Scientist: Which surface of the target, dUTP diphosphatase, does this nanobody cover?

Colleague: A patch of strands and loops beside a short helix. All structures and binding effects here come from prediction, not laboratory measurement.

Scientist: The target sequence is: MQREVPMKLSPGAIAPERAHPSDAGADLRALEDHVIDPGFLKLIDTGVALKIPVGCVGLVYARSSMGKIRVTLANGTGVIDSDYRGNIKVMLVNEGNDPFVITKAETKIAQLVIVPIILANFMTLDSKWDDTVRGTGGFGSTGQ

The starting binder, numbered sequentially rather than by an antibody scheme, is: EVQLVESGGGLVQAGGSLRLSCVASGIDISSHQMAWYRQPPGNERDWVATIKGEITVYADSVKGRFTVSRDNAKNTLYLQMNSLEPEDTATYYCWDREAFIWGQGTLVTVSS

Folding the sequences together gives this model.
Amino acid sequence: MQREVPMKLSPGAIAPERAHPSDAGADLRALEDHVIDPGFLKLIDTGVALKIPVGCVGLVYARSSMGKIRVTLANGTGVIDSDYRGNIKVMLVNEGNDPFVITKAETKIAQLVIVPIILANFMTLDSKWDDTVRGTGGFGSTGQ
Amino acid sequence: EVQLVESGGGLVQAGGSLRLSCVASGIDISSHQMAWYRQPPGNERDWVATIKGEITVYADSVKGRFTVSRDNAKNTLYLQMNSLEPEDTATYYCWDREAFIWGQGTLVTVSS
């Protein structure tokens, strides 16, 4: 089921769009041309601002096609809070050996997923901690 | 089968000109970021020029002398090299940054 997310576009910006109707991620495109020299990073404006519903988050992920050409998100995953009204910006790192060229309104620089979240209230527990089969065995533990 | 095939290399006197071609087959390069690299004898492969859409970028050592261009109808990348110097002697390679594919190279020798 789809939900409406109000959107504001800067002049020349392209709305987030799914390549296929069932894709989880909507492509984000650059607002302006950029050239990123090898070893450098740039903050790229998409020209897209969203009114993300309360109880949801916008997650900005790398595209697999960009990883193949050695371009990654410097911050891993972007987190867009429901009360953020600015333009979505993407920080790209060029780990290649030559300049990376971004063409405005064409280059897909990231993808956006809107996800429902729990707004957790963290509390300390006065009582006994629960026992589970996993227990405290994280990080590659094996049960043999 | 996807290939990039360079041609147009050869022997030229200092001050001369050459035009290199890189023909792509099995892939449409018209929207791709394409580049020229060169490898001088006994040295590492160095970036020379990049083209994507209307945007071109050049290494400082070749600015004003070399021009990268493409002909989308022929699926071909070009490098026009003018005012050649002995330091431009190298094997020149075509690179498709998006497909991650190299050509075989074409040798340019500039004699003094």

Take binder mutations Thr50Lys + Val57Leu. In CDR2, Thr50 grazes target Asp98, Pro99 and Val101, while Val57 rests on target Val35 and Pro99. What is the predicted effect?

Colleague: Decline, and a steep one, with no reliable pose. The longer side chains may crowd the interface, though neither can be blamed alone. The starting design remains our template, the best so far.

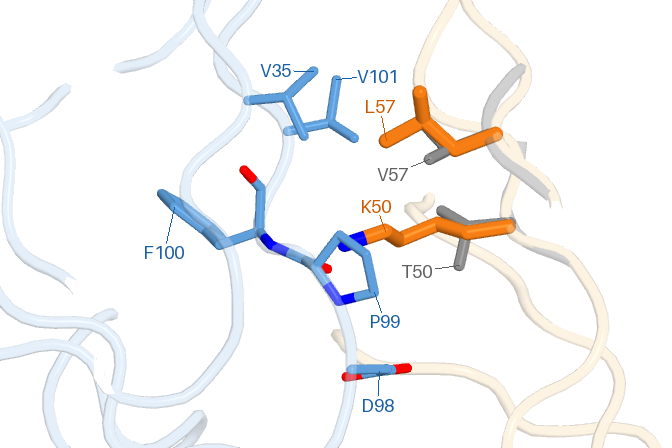
Thr50Lys + Val57Leu overlaid on the earlier pose near target Val35 and Asp98 to Val101, with old side chains gray, new ones orange and target residues blue. Each close-up shows one of several predicted models, with close polar atoms joined by dashes; only those that persist from model to model count as bonds in the text.

Scientist: In CDR3, Arg97 salt-bridges target Asp98, packs against target Phe100, and hydrogen-bonds to target Asn94 and the Ile69 and Asp98 backbones. Does Arg97Ile tighten or loosen the modelled complex?

Colleague: It loosens it. Isoleucine touches target Ile69 and Asp98, and binder Trp95 gains a hydrogen bond to Asp98, but that apparently cannot replace arginine's polar network.

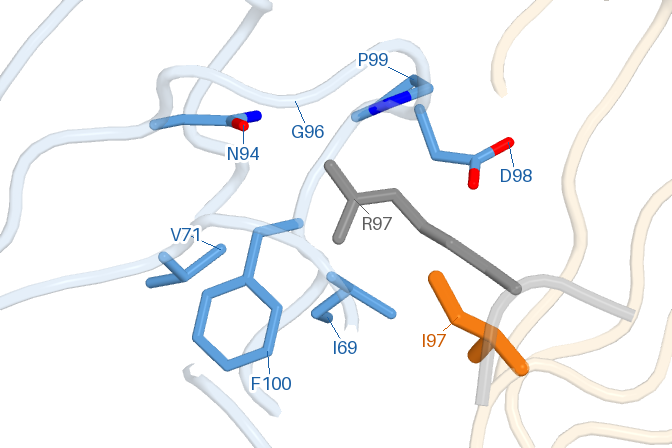
Arg97Ile among target Ile69, Asn94, Asp98 and Phe100.

Scientist: Assume Gly53Phe + Phe100Tyr. Gly53, in CDR2, has no steady contact, and binder Phe100, in CDR3, brushes target Lys68. Is binding predicted to drop?

Colleague: No, it's predicted to rise, and this variant becomes the template. Phe53 covers target Thr103 and Glu106, Tyr100 grazes target Lys68 and Arg70, and binder Lys52 gains a salt bridge to Glu106. The added packing may help, but the mutations aren't tested separately.

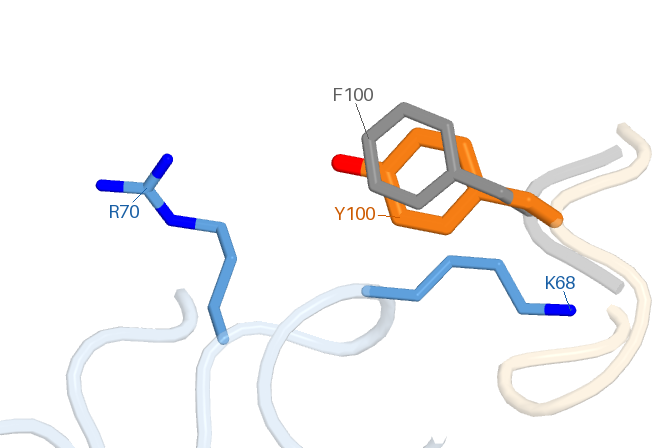
Phe100Tyr beside target Lys68 and Arg70.

Scientist: Binder Thr50 still only skims target Asp98, Pro99 and Val101. Should Thr50Ile be avoided?

Colleague: No, it boosts predicted binding and joins the template. Isoleucine packs against target Asp98 and Pro99, while binder Val57 and Arg97 gain contacts with that proline. A slightly larger, nonpolar side chain probably fills the space better.

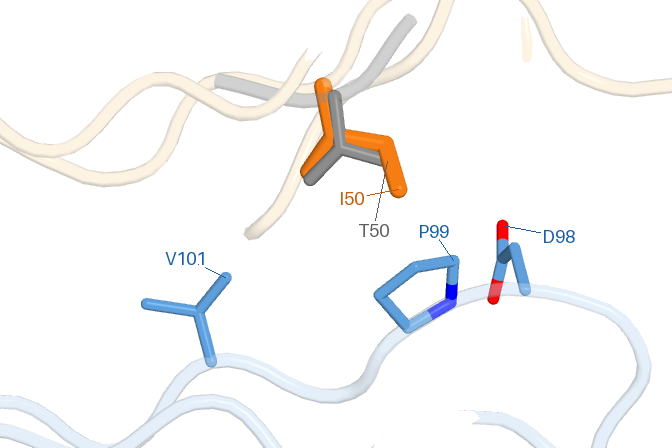
Thr50Ile beside target Asp98, Pro99 and Val101.

Scientist: Binder Phe53 lies against target Thr103 and Glu106. What is the predicted effect of Phe53Trp?

Colleague: None, essentially, so Phe53 stays. Tryptophan keeps the Thr103 contact but not Glu106, and the bigger ring seems to add nothing.

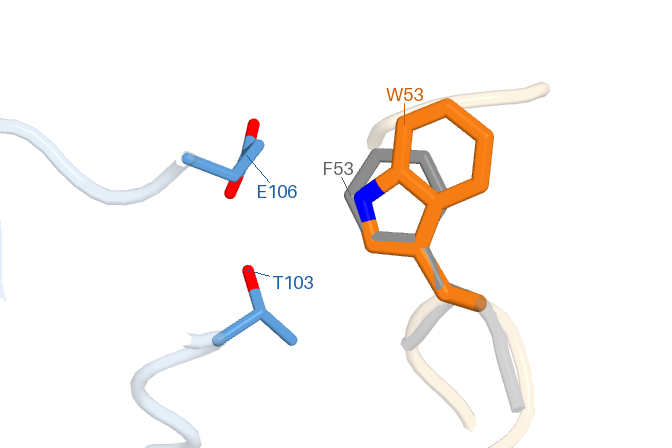
Phe53Trp beside target Thr103 and Glu106.

Scientist: In CDR1, Gln33 hydrogen-bonds to the backbone of target Pro99 and Val101 and packs against the latter. Does Gln33Val tighten or loosen the modelled complex?

Colleague: It loosens it greatly, leaving no trustworthy pose. Valine is shorter and lacks an amide, so it presumably leaves those backbone groups unpaired.

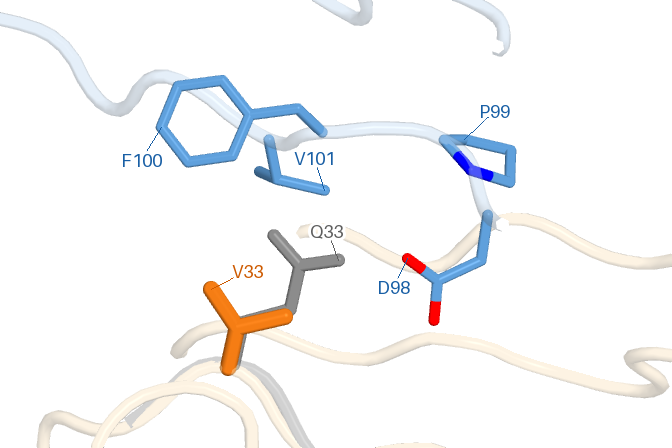
Gln33Val overlaid on the earlier pose beside target Asp98 to Val101.

Scientist: Binder Ile50 sits against target Asp98 and Pro99. With Ile50Phe, is binding predicted to drop?

Colleague: Yes, sharply, and the binder finds no convincing placement. The rigid ring is probably too bulky for the space isoleucine fills.

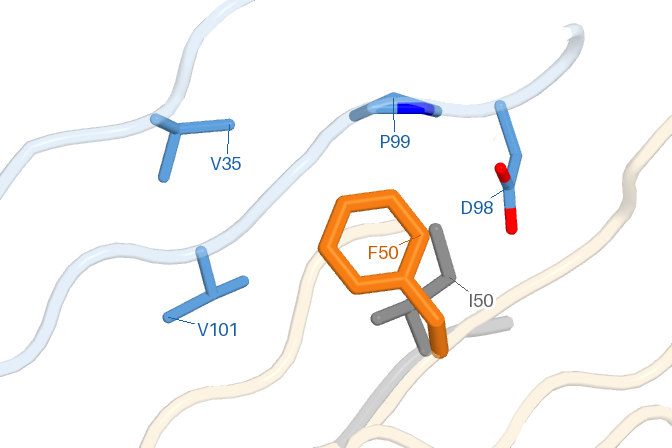
Ile50Phe near target Val35, Asp98, Pro99 and Val101.

Scientist: Gln33Gly + Ile50Val shortens both the glutamine bonded to the target backbone and the isoleucine on target Asp98 and Pro99. Should it be avoided?

Colleague: Yes, predicted binding plunges. Gly33 makes no steady contact, Val50 holds only target Pro99, and binder Lys52 and Arg97 lose hydrogen bonds. The interface probably hollows out, though each mutation's share is unclear.

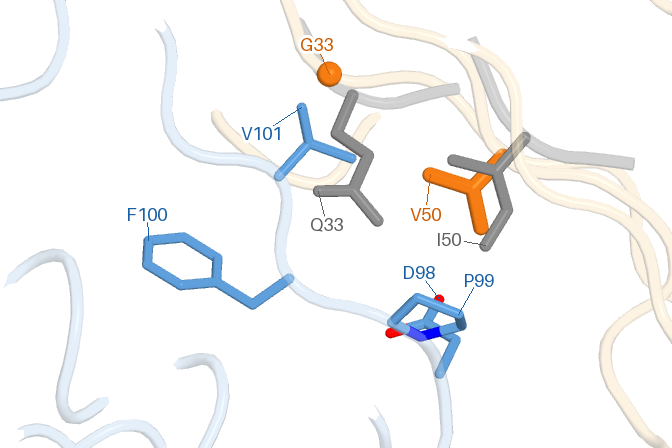
Gln33Gly + Ile50Val beside target Asp98 to Val101.

Scientist: On this template, binder Arg97 keeps its earlier contacts, plus packing on target Ile69 and a bond to the target Pro99 backbone. A verdict on the predicted effect of Arg97Ile here?

Colleague: Decline. Isoleucine retains only the Ile69 packing, and binder Lys52 loses its bond to target Val101. Again, nonpolar contact seems a poor substitute for charge and hydrogen bonds.

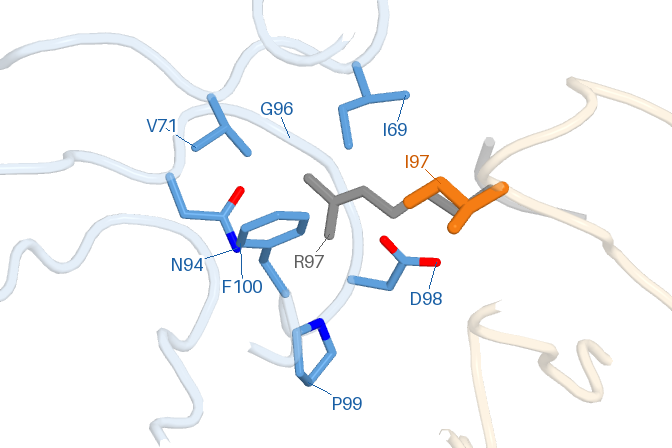
Arg97Ile near target Ile69, Asn94 and Asp98 to Phe100.

Scientist: In CDR2, Lys52 packs against target Val101 and Thr103, hydrogen-bonds to Thr107 and the Val101 backbone, and salt-bridges Glu106. Does Lys52His tighten or loosen the modelled complex?

Colleague: It tightens it, giving a new template. Histidine rests on target Val101 and hydrogen-bonds to Thr103, including through backbone. Binder Trp95 now meets target Ile69, binder Glu98 pairs with target Arg63, and binder Gln33 reaches target Phe100. However, Gln33 loses its bond to target Pro99, and Arg97 its bonds to target Ile69 and Asn94. The compact polar ring may let the binder settle more favorably overall.

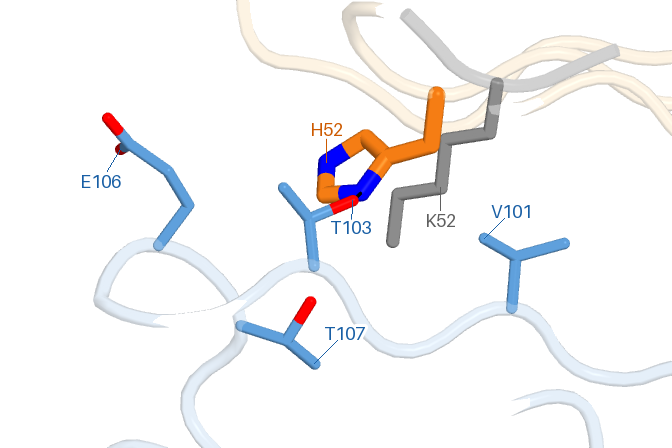
Lys52His beside target Val101, Thr103, Glu106 and Thr107.

Scientist: Assume Ile50Asp, replacing the isoleucine against target Asp98 and Pro99. Is binding predicted to drop?

Colleague: Yes, heavily, with no dependable pose. A carboxylate would sacrifice nonpolar packing and probably repel target Asp98.

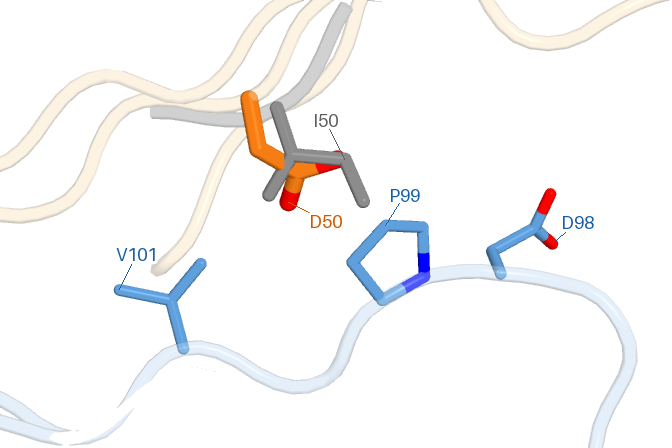
Ile50Asp beside target Asp98, Pro99 and Val101.

Scientist: Binder His52 touches target Val101 and bonds to Thr103, while binder Tyr100 now packs against target Lys68 and Ile69. Should His52Phe + Tyr100Met be avoided?

Colleague: Yes, predicted binding falls steeply and the pose becomes uncertain. Phenylalanine lacks histidine's hydrogen-bonding nitrogens, and methionine lacks tyrosine's flat ring. Either loss could matter.

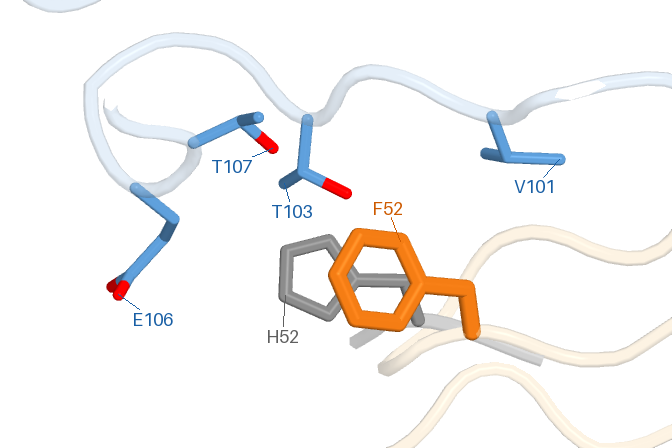
His52Phe near target Val101, Thr103, Glu106 and Thr107.

Scientist: And His52Leu alone, at that same contact with target Val101 and Thr103? A verdict on the prediction?

Colleague: Decline, a large one, without a credible pose. Lysine and histidine can both hydrogen-bond, whereas leucine and phenylalanine cannot, which suggests this site needs a polar side chain.

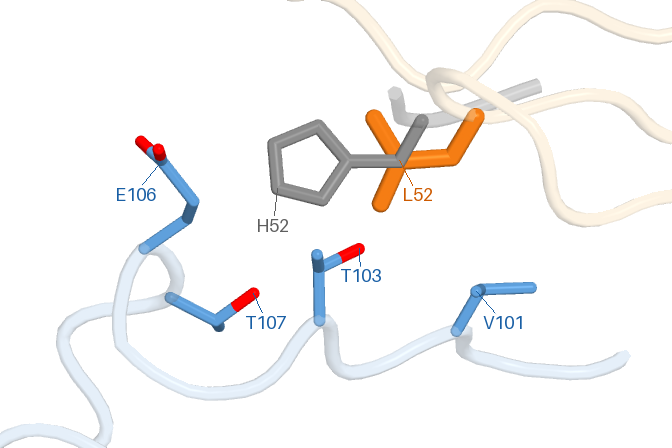
His52Leu near target Val101, Thr103, Glu106 and Thr107.

Scientist: Binder Gln33 packs against target Phe100 and Val101 and bonds to the Val101 backbone, and binder Tyr100 lies on target Lys68 and Ile69. Does Gln33Trp + Tyr100Trp tighten or loosen the modelled complex?

Colleague: It loosens it markedly. Trp100 keeps tyrosine's contacts, but Trp33 merely touches target Val101. Binder Ile50, His52 and Trp95 each lose packing, and binder Asp46 approaches the like-charged target Asp98. Bulk at position 33 may displace the binder, though this pair doesn't isolate it.

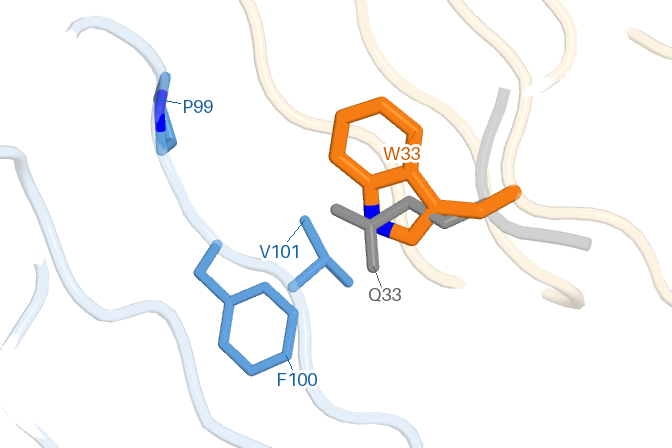
Gln33Trp beside target Pro99, Phe100 and Val101.

Scientist: In CDR2, Ile55 contacts target Asp33, Val101 and Thr103, and Val57 contacts target Val35 and Pro99. Given Ile55Pro + Val57Leu, is binding predicted to drop?

Colleague: Yes, severely, and no clear pose emerges. Proline may distort the loop, or leucine may crowd it. Both variants containing Val57Leu fare badly, but each carries another mutation.

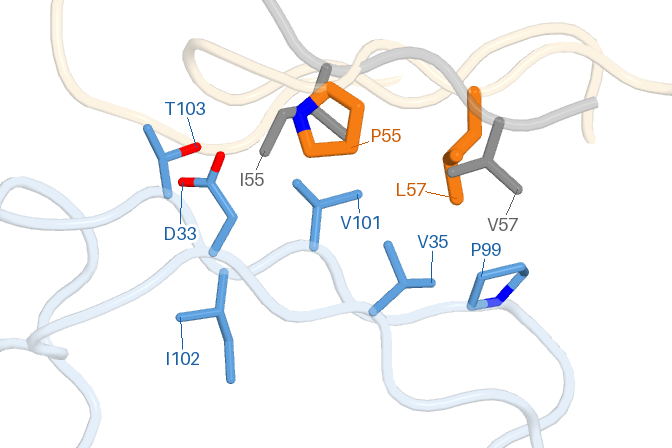
Ile55Pro + Val57Leu near target Asp33, Val35, Pro99, Val101 and Thr103.

Scientist: Should Ile55Asn + Tyr100Phe be avoided? It replaces the isoleucine on target Asp33, Val101 and Thr103, and the tyrosine on target Lys68 and Ile69.

Colleague: Not necessarily; it's predicted to be about neutral, so the template stands. Asn55 hydrogen-bonds to target Asp33 and Thr103, and binder Phe100 keeps tyrosine's packing. Binder Ile50 also reaches target Val101, and His52 reaches target Thr107. The new bonds plausibly offset isoleucine's lost packing.

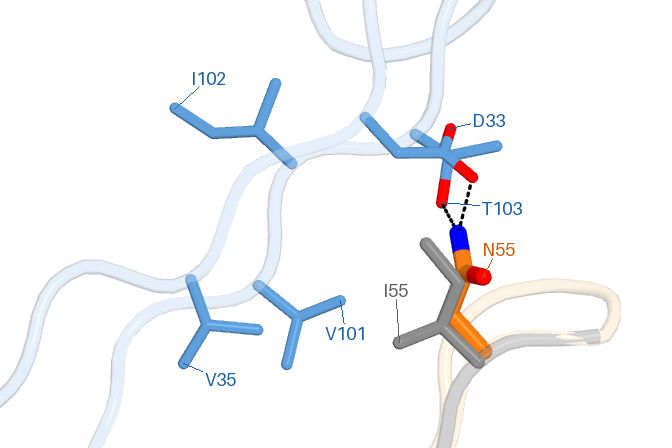
Ile55Asn near target Asp33, Val35, Val101 and Thr103.

Scientist: Which design comes out best overall?

Colleague: The one carrying Thr50Ile + Lys52His + Gly53Phe + Phe100Tyr. It is predicted to bind far better than the start, with a confidently modelled interface.

Its sequence is: EVQLVESGGGLVQAGGSLRLSCVASGIDISSHQMAWYRQPPGNERDWVAIIHFEITVYADSVKGRFTVSRDNAKNTLYLQMNSLEPEDTATYYCWDREAYIWGQGTLVTVSS

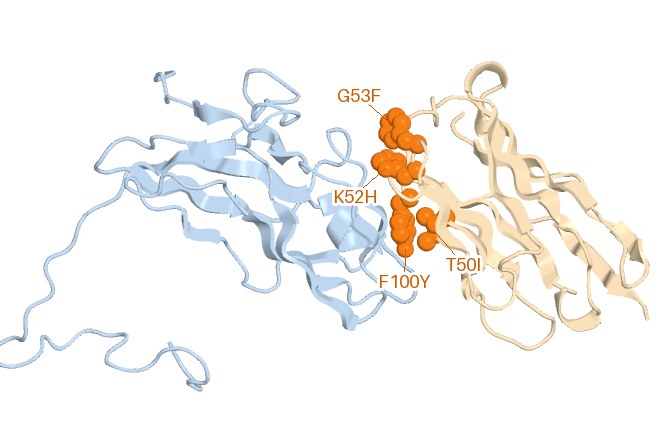
The final complex, with the target pale blue, the binder pale orange and side chains that differ from the start as orange spheres.

Scientist: So what does this target want from a binder?

Colleague: The predictions favor close engagement of the target stretch from Asp98 to Thr103. On the binder, that means glutamine at 33 to bond to the Val101 backbone, arginine at 97 to pair with Asp98, and isoleucine at 50 against Pro99. Framework Tyr37 and Trp47 also contact target Asp98, though neither is varied. Position 52 favors a polar side chain, with histidine best among those tried.

Binder positions 53 and 100 accommodate more than one aromatic ring, and 55 seems to accept isoleucine or asparagine. The predictions argue against bulk or charge at 50, nonpolar residues at 52, and replacing Gln33 or Arg97. Proline at 55 and leucine at 57 are suspect too, though neither is tested alone.